A phenylalanine, the only aromatic residue of the site, sat in a loop beside helices rich in leucine and alanine. It belonged to the target, a PIN domain-containing protein from Pseudomonadota, and the binder facing it was a 113-residue nanobody. All structures and outcomes here were computed, and none was checked by experiment.

The target sequence: MKGYLLDTNYLIYLADPNANPTKKAEVLQDLALKLEDPETLLFLTPLIRYEVLRGVEWDNIEKLNTLKSALKAFQTIDINDDIADLARNLFRLDKANQKNGSKKVIEKYQFDMFHFATAKENDLEILSKDRDMTAIENLFKKI

The starting nanobody: QVQLVESGGGLVQPGRSLRLSCAASGYNEFIFMMAWYRQAPGKQRELVASIFNDNTTKYADSVKGRFTISRDNGKNTVYLQMNSLKPEDTAVYYCNVNGLNYWGQGTQVTVSS

The predicted pose of the binder on its target:
Amino acid sequence: MKGYLLDTNYLIYLADPNANPTKKAEVLQDLALKLEDPETLLFLTPLIRYEVLRGVEWDNIEKLNTLKSALKAFQTIDINDDIADLARNLFRLDKANQKNGSKKVIEKYQFDMFHFATAKENDLEILSKDRDMTAIENLFKKI
Amino acid sequence: QVQLVESGGGLVQPGRSLRLSCAASGYNEFIFMMAWYRQAPGKQRELVASIFNDNTTKYADSVKGRFTISRDNGKNTVYLQMNSLKPEDTAVYYCNVNGLNYWGQGTQVTVSS
């Protein structure tokens, strides 16, 4: 059984009919390969849902409803204490690296720390587009 | 409540054809993929064919050139045209929506001389 956590950009390319068609095709091809295994499970979290939906303009109700409908197609994993504790330690280590003169700045990726922690605690692979988890993975290796 | 109803299976001789259909009723959510899987006795369920909302298709190597997946535009119905059937195609065939863990009863396809 193989489980995947779908991050924000992956879901947007998949679900938004107006998304860049080249990126959408790449996401669909990737998903097709993963769904060759019928035991594949696809997940999101309330935080990923928040990230996808918060970008919709206030008066664009049609787009909001379209994305809400698409997100219902996926199972939800709640963020529990173990996930929060791992995300907290990733943040704390990054902050300590900055104090030691390291130029490692990943504060703009604080939501990505939660996504990484969710995936790690649930033995999931993150499916992402236009994002690089390498810096967070390197922090995790030092914990 | 989602209901998946597969039909069109049967007992046929090798080299013959069957057409499967599946209706996904009660599902009002976004559909990005419809697919056919199959499971032979004592084996794992395997993907046979998939069709995506941009009409991109994918096939298992064992069925390429013999099977064709298609869908009704604007409906939650998917079809599998199975030509040049072989005994190794014998299985219960299941349709699926979005890779979800919802499965109907399937439709039996038996290819026997």

Residues were numbered sequentially, without an antibody scheme. At the start, the nanobody's Phe32, in CDR1, lay against that phenylalanine, Phe74, and the target's Leu14 and Leu31. CDR2 met the helix carrying Leu28 and Ala32, the framework reached Leu35 to Pro38, and CDR3 covered Ala73. Every substitution was made in the nanobody, and each variant was compared with the reference, the best design up to that point.

The first variant changed Leu100 to Met in CDR3, where the leucine had rested on the target's Ala73. It was predicted to bind more tightly and became the reference. The methionine only grazed Ala73, so the contacts did not explain the gain.

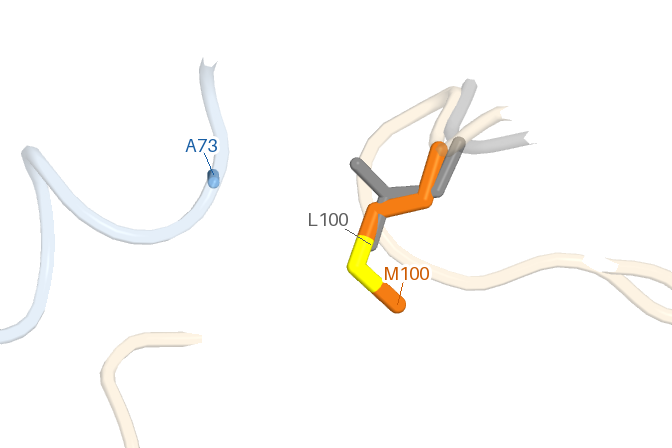
Leu100 to Met near Ala73, with the old side chain in gray, the new one in orange and the target in blue. Dashes in these pictures mark polar contacts in a single prediction; the text follows the consensus of the predictions, so the two can differ.

Next came Glu29 to Arg in CDR1 with Asn53 to Ile in CDR2. The glutamate had formed a hydrogen bond with the target's Ser69 and a salt bridge with Lys72, while the asparagine brushed Leu28. Predicted affinity fell sharply, and the pair was dropped. No reliable complex emerged. Arginine may have been repelled by Lys72, but the isoleucine could equally have been responsible.

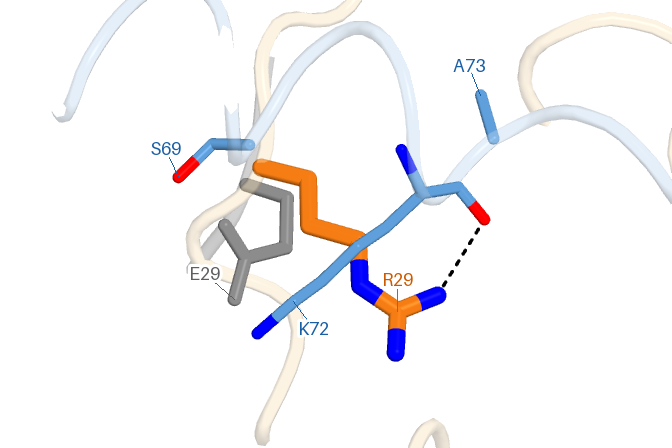
Glu29 to Arg, with the target's Ser69, Lys72 and Ala73.

Asn98 to Tyr enlarged a CDR3 residue that leaned on the target's Ala73. This variant was predicted to bind more weakly and was set aside. The ring reached Leu35, Leu42 and Phe74 and hydrogen-bonded to the Leu42 backbone, but the nanobody's Phe30, Arg45 and Asp54 each lost a contact. Making room for the ring probably disturbed the wider fit.

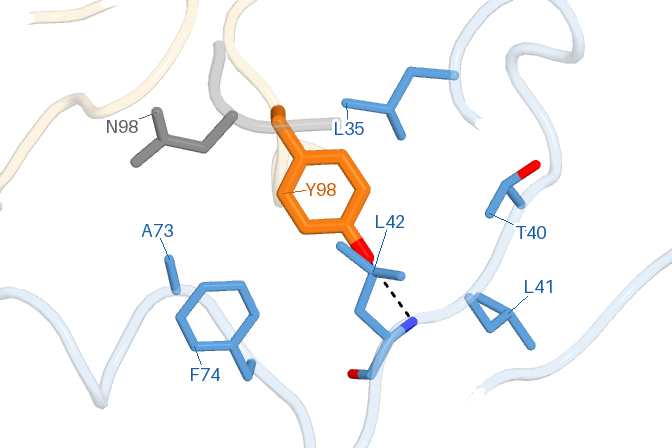
Asn98 to Tyr among the target's Leu35, Leu42, Ala73 and Phe74.

In CDR2, Asp54 to Ser shortened a side chain that lay against the target's Leu28. The result was a large predicted loss, and the aspartate stayed. The variant could not be placed with confidence. One contact with a leucine hardly accounted for that, so the aspartate may have helped to shape its own loop.

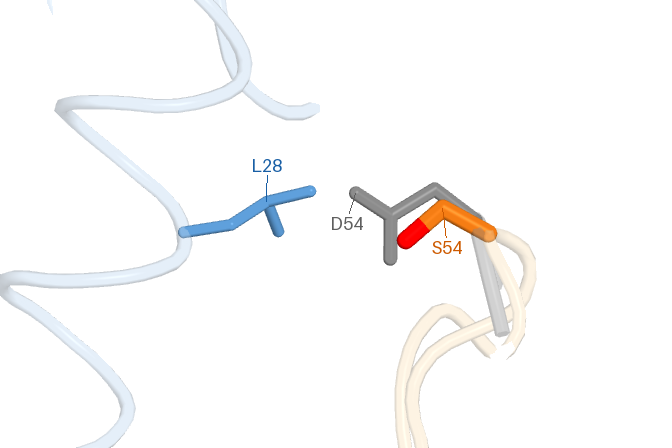
Asp54 to Ser beside the target's Leu28.

Another variant combined Tyr27 to Phe in CDR1 with Asn98 to Ser. The tyrosine had skimmed the target's Ala73, and the asparagine sat more firmly against it. Together they were predicted to diminish binding, and neither was kept. Phe27 held no steady contact, and Ser98 only brushed Leu42 and Ala73. The nanobody's Asn28 gained a backbone hydrogen bond to Ser69, while its Asp54 left Leu28. Thinner coverage of Ala73 was a plausible cause, though the substitutions could not be separated.

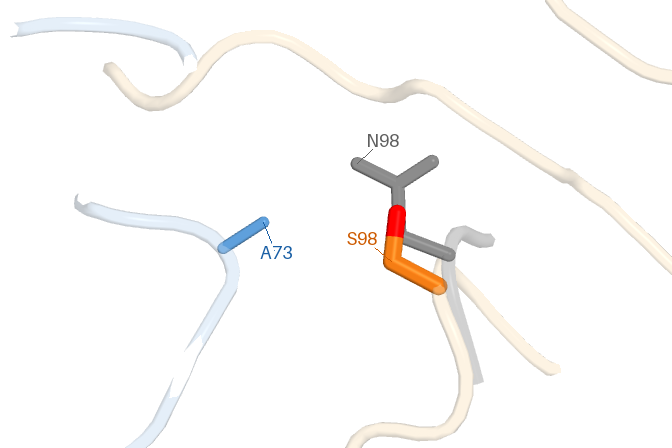
Asn98 to Ser next to the target's Ala73.

Phe52 to Leu replaced a CDR2 ring that rested on the target's Ala32. Predicted affinity rose, making this the new reference. The leucine met both Leu28 and Ala32. In CDR1, Phe30 added the target's Leu14, and Phe32 added Leu28 and Leu35, although contacts with Ser69 and Lys72 were lost. The smaller side chain apparently let the nanobody settle further into the hydrophobic patch.

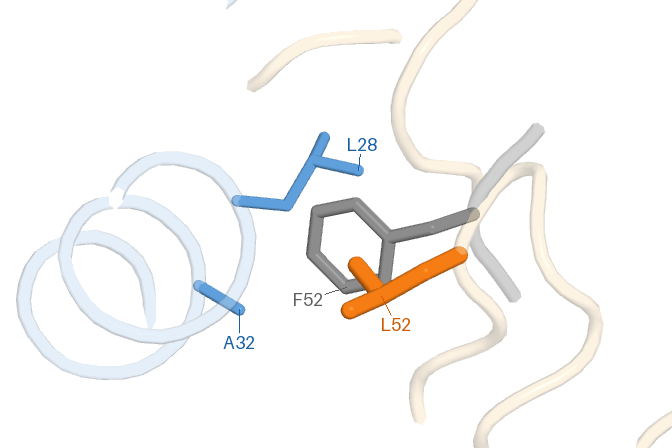
Phe52 to Leu, with the target's Leu28 and Ala32.

Phe30 to Ala was then paired with Lys58 to Leu in CDR2. The phenylalanine had covered the target's Leu14, Ala15 and Ala70, and the lysine made only glancing contact with Leu33 and Glu36. The pair was predicted to boost binding, and both were carried forward. The nanobody shifted on the target: Ala30 formed a backbone hydrogen bond to Ser69, Leu58 settled against Leu28 and Gln29, and Phe32 traded three leucines for Ala70. Less bulk in CDR1 and a nonpolar partner for Leu28 may both have favored the new position.

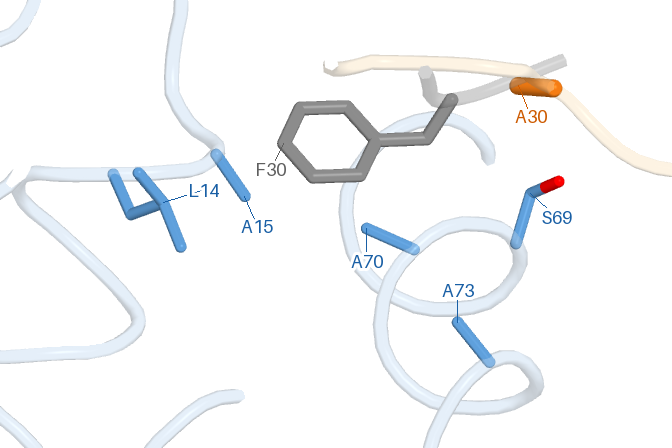
Phe30 to Ala, with the target's Leu14, Ala15, Ser69 and Ala70.

Leu58 to Lys reversed one of those substitutions, removing the leucine that touched the target's Leu28 and Gln29. The variant was predicted to bind far more weakly, so Leu58 remained. No convincing binding mode was found. Lysine had been tolerated earlier, which suggested that the shifted arrangement, with Ala30 present, depended on a nonpolar residue here.

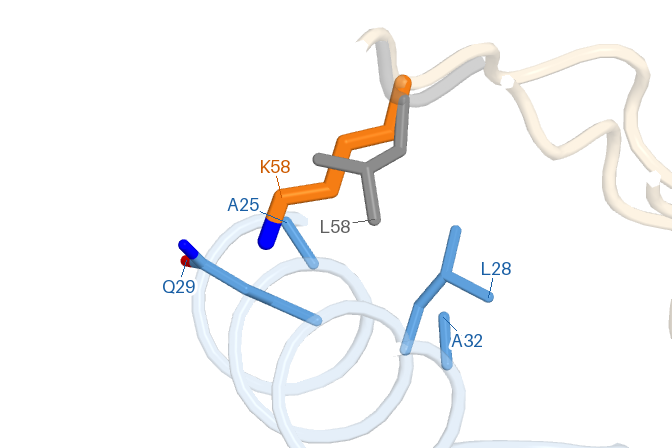
Leu58 to Lys near the target's Leu28 and Gln29.

Asp54, by now resting on the target's Pro17, was changed to Thr. This brought a predicted loss and was not adopted. Threonine kept the proline contact and the nanobody's Met100 gained Ala73, but its Leu58 came away from Leu28. A branched, neutral residue may have bent CDR2 differently.

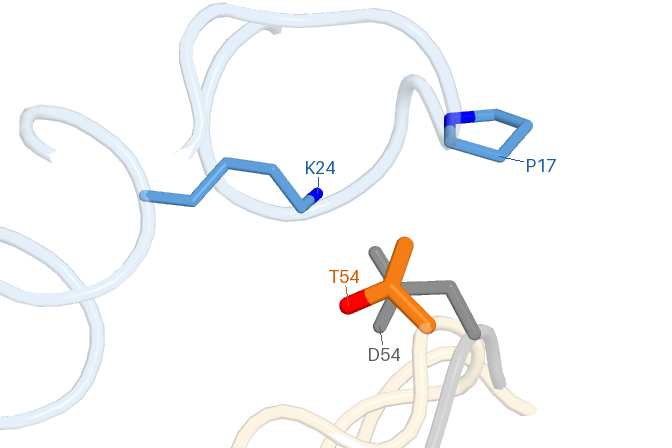
Asp54 to Thr, with the target's Pro17 and Lys24.

Two CDR3 substitutions followed, Gly99 to Asp and Asn101 to Ser. The glycine had lain just within reach of the target's Leu35 and Leu42, and the asparagine leaned on Leu41. Predicted affinity fell steeply, and both were discarded. Asp99 pressed against Leu42, Ser101 nearly lost Leu41, and several distant contacts disappeared, including the one between the nanobody's Phe32 and Phe74. A charge among leucines was a likely cost, though the serine may have contributed.

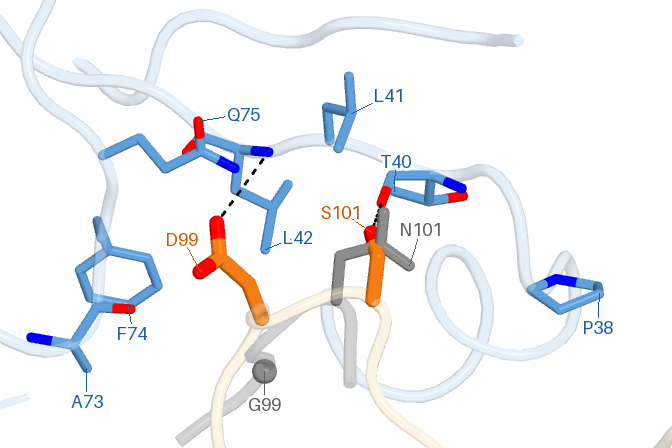
Gly99 to Asp and Asn101 to Ser, near the target's Leu41, Leu42 and Phe74.

Asp54 to Glu lengthened the residue at the target's Pro17 by one carbon. It was predicted to diminish binding greatly, leaving the reference unchanged. The modelled complex was too uncertain to interpret. Since the charge was preserved, aspartate's short reach probably mattered.

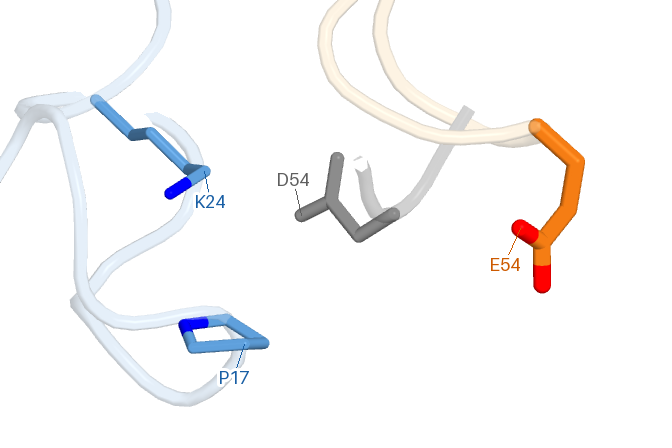
Asp54 to Glu beside the target's Pro17 and Lys24.

Leu52, which now lay against the target's Lys24 and Leu28, was changed to Lys. A large predicted loss followed, and the leucine was retained. There was no trustworthy structure to inspect, but a positive charge would presumably suit neither a neighboring lysine nor a leucine.

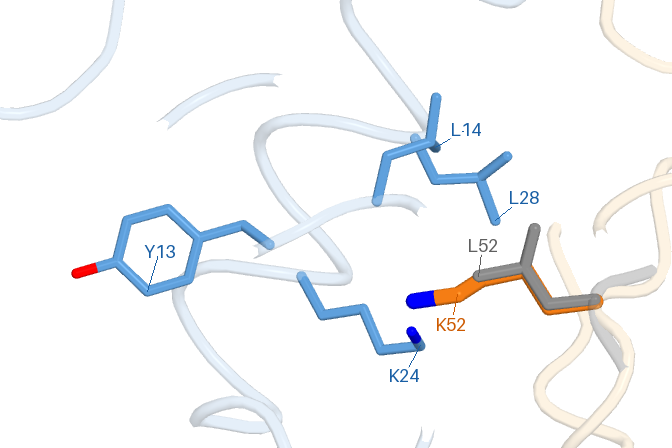
Leu52 to Lys, with the target's Leu14, Lys24 and Leu28.

Asn101 to His put a ring where the asparagine met the target's Leu41. Predicted affinity was essentially unchanged, and the reference stood. Histidine kept Leu41, added Glu39 and hydrogen-bonded to the Pro38 backbone. The extra contacts brought no evident benefit, perhaps because they lay at the rim of the interface, where water competes.

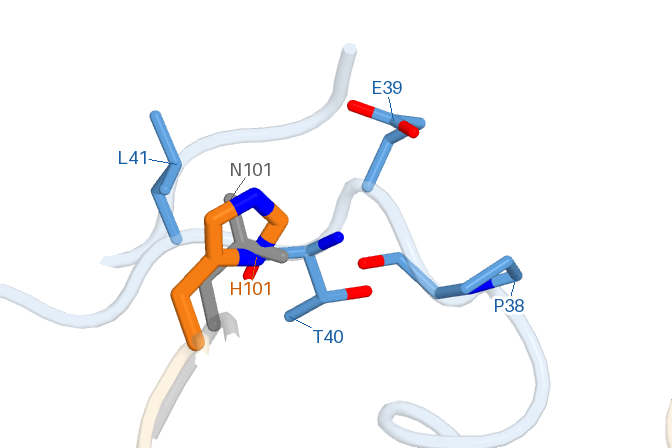
Asn101 to His near the target's Pro38, Glu39 and Leu41.

Leu52 to Phe came together with Asp54 to Asn, altering the residue on the target's Lys24 and Leu28 and the one on Pro17. This variant was predicted to bind much more weakly and was abandoned. It had no dependable placement on the target. Either substitution could have been the cause, since leucine had already outdone phenylalanine at 52 and each earlier replacement of Asp54 had fared worse.

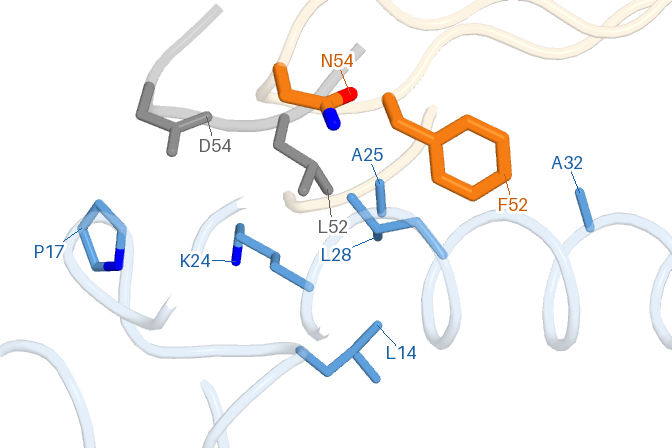
Leu52 to Phe and Asp54 to Asn, with the target's Pro17, Lys24 and Leu28.

The next variant carried Phe32 to Tyr and Leu58 to Ile. The phenylalanine had touched the target's Leu14, Ala70 and Phe74, and the leucine Leu28 and Gln29. Predicted affinity fell, so neither went forward. Ile58 kept both partners, while Tyr32 exchanged Phe74 for Ala15. The nanobody's Ser50, Thr56 and Met100 gained contacts, but Asn98, Asn101 and Trp103 lost theirs. Loosening around CDR3 may have been the cost, and it could not be assigned to one substitution.

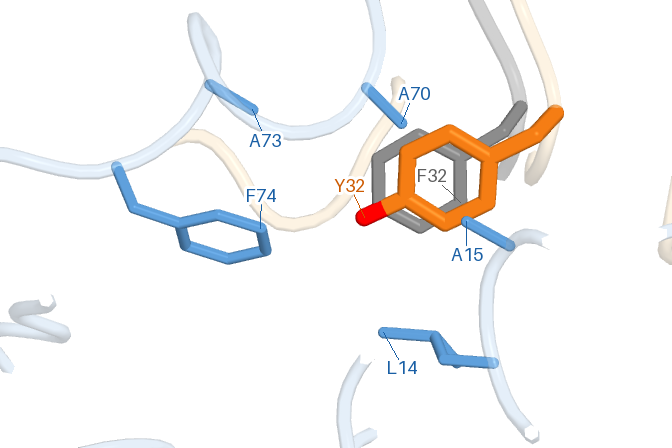
Phe32 to Tyr among the target's Leu14, Ala15, Ala70 and Phe74.

Glu29 to Gly removed the side chain that hydrogen-bonded to the target's Ser69 and formed a salt bridge with Lys72. The outcome was a predicted gain, and this variant became the reference. Glycine scarcely reached either residue, but the nanobody's Tyr27 moved against Lys72 and Ala73, and Ala30 formed a hydrogen bond with Ser69 from backbone to backbone. Glycine's flexibility probably let CDR1 lie closer to the helix, outweighing a salt bridge that water may have weakened anyway.

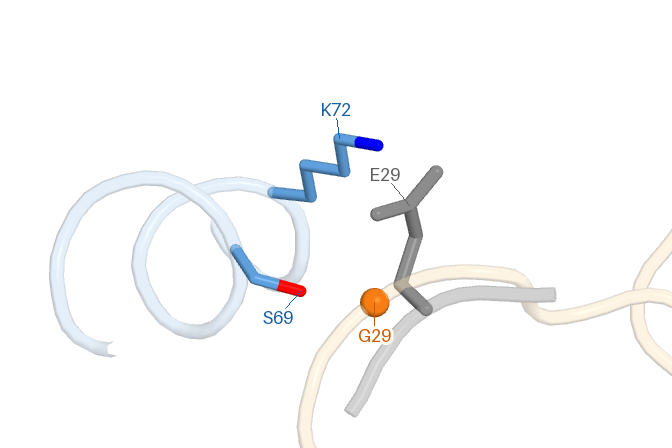
Glu29 to Gly beside the target's Ser69 and Lys72.

Leu52 to Ile changed only the branching of the side chain against the target's Lys24 and Leu28. It was predicted to bind far more weakly and was not kept. Isoleucine touched Leu28 and Ala32 but missed Lys24. The nanobody's Met33 and Tyr37 moved toward Leu35 and Pro38, and Tyr27 lost Lys72. Branching next to the backbone seemed to displace the whole interface, so hydrophobicity alone was evidently not enough.

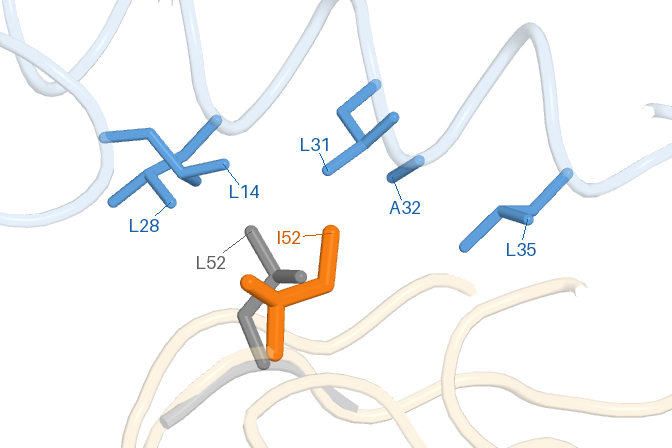
Leu52 to Ile, with the target's Leu28, Leu31 and Ala32.

Phe32 to Tyr was also tried alone, at a ring now surrounded by the target's Leu14, Ala15, Ala70 and Phe74. It was predicted to diminish binding, and the phenylalanine stayed. Tyrosine kept all four neighbors, while the nanobody's Tyr27 lost Lys72. The hydroxyl probably paid a price for entering nonpolar surroundings without a hydrogen-bond partner.

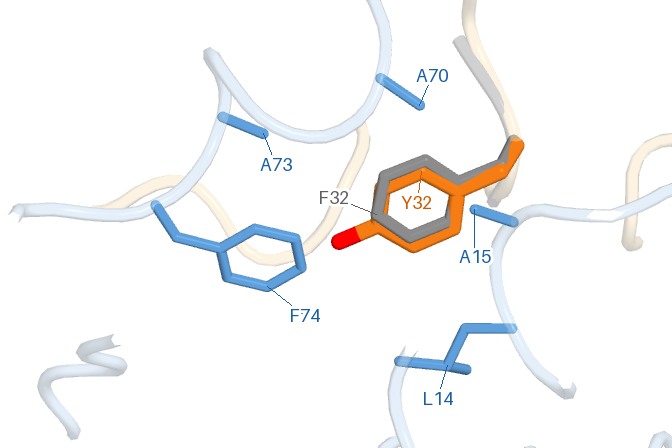
Phe32 to Tyr, with the target's Leu14, Ala15, Ala70 and Phe74.

The best design overall was therefore the Gly29 variant, which also carried Ala30, Leu52, Leu58 and Met100. Its interface was modelled with confidence, and it was predicted to bind far more tightly than the starting nanobody.

Its sequence: QVQLVESGGGLVQPGRSLRLSCAASGYNGAIFMMAWYRQAPGKQRELVASILNDNTTLYADSVKGRFTISRDNGKNTVYLQMNSLKPEDTAVYYCNVNGMNYWGQGTQVTVSS

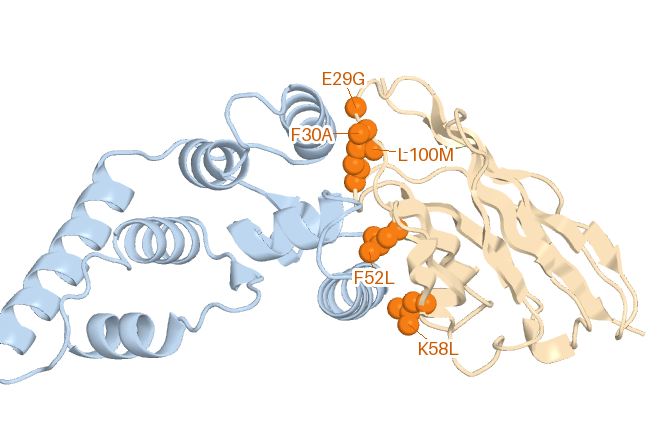
The final complex, with the target in pale blue, the nanobody in pale orange and side chains that differ from the start as orange spheres.

For this target, the predictions favored two hydrophobic anchors. One was the nanobody's Phe32, a plain aromatic ring among the target's Leu14, Ala15, Ala70 and Phe74. The other was Leu52 and Leu58, which joined Met33 around the target's Leu28. Small residues at nanobody positions 29 and 30 went with backbone bonding to Ser69 and let Tyr27 cover Lys72 and Ala73. Aspartate was preferred at 54, beside the target's Pro17 and Lys24. In CDR3, Asn98 and Met100 suited Ala73, and position 101 accepted asparagine or histidine. The framework's Tyr37, Arg45, Leu47 and Trp103, never varied, held the target from Ala32 to Pro38.

The predictions disfavored a hydroxyl on the ring at nanobody position 32, lysine at 52 or at 58 in the shifted arrangement, isoleucine or phenylalanine at 52, a large ring at 98, the pairing of Asp99 with Ser101, and every tested replacement of Asp54. Overall, they rewarded a close fit of nonpolar side chains and backbone more than added bulk or a salt bridge.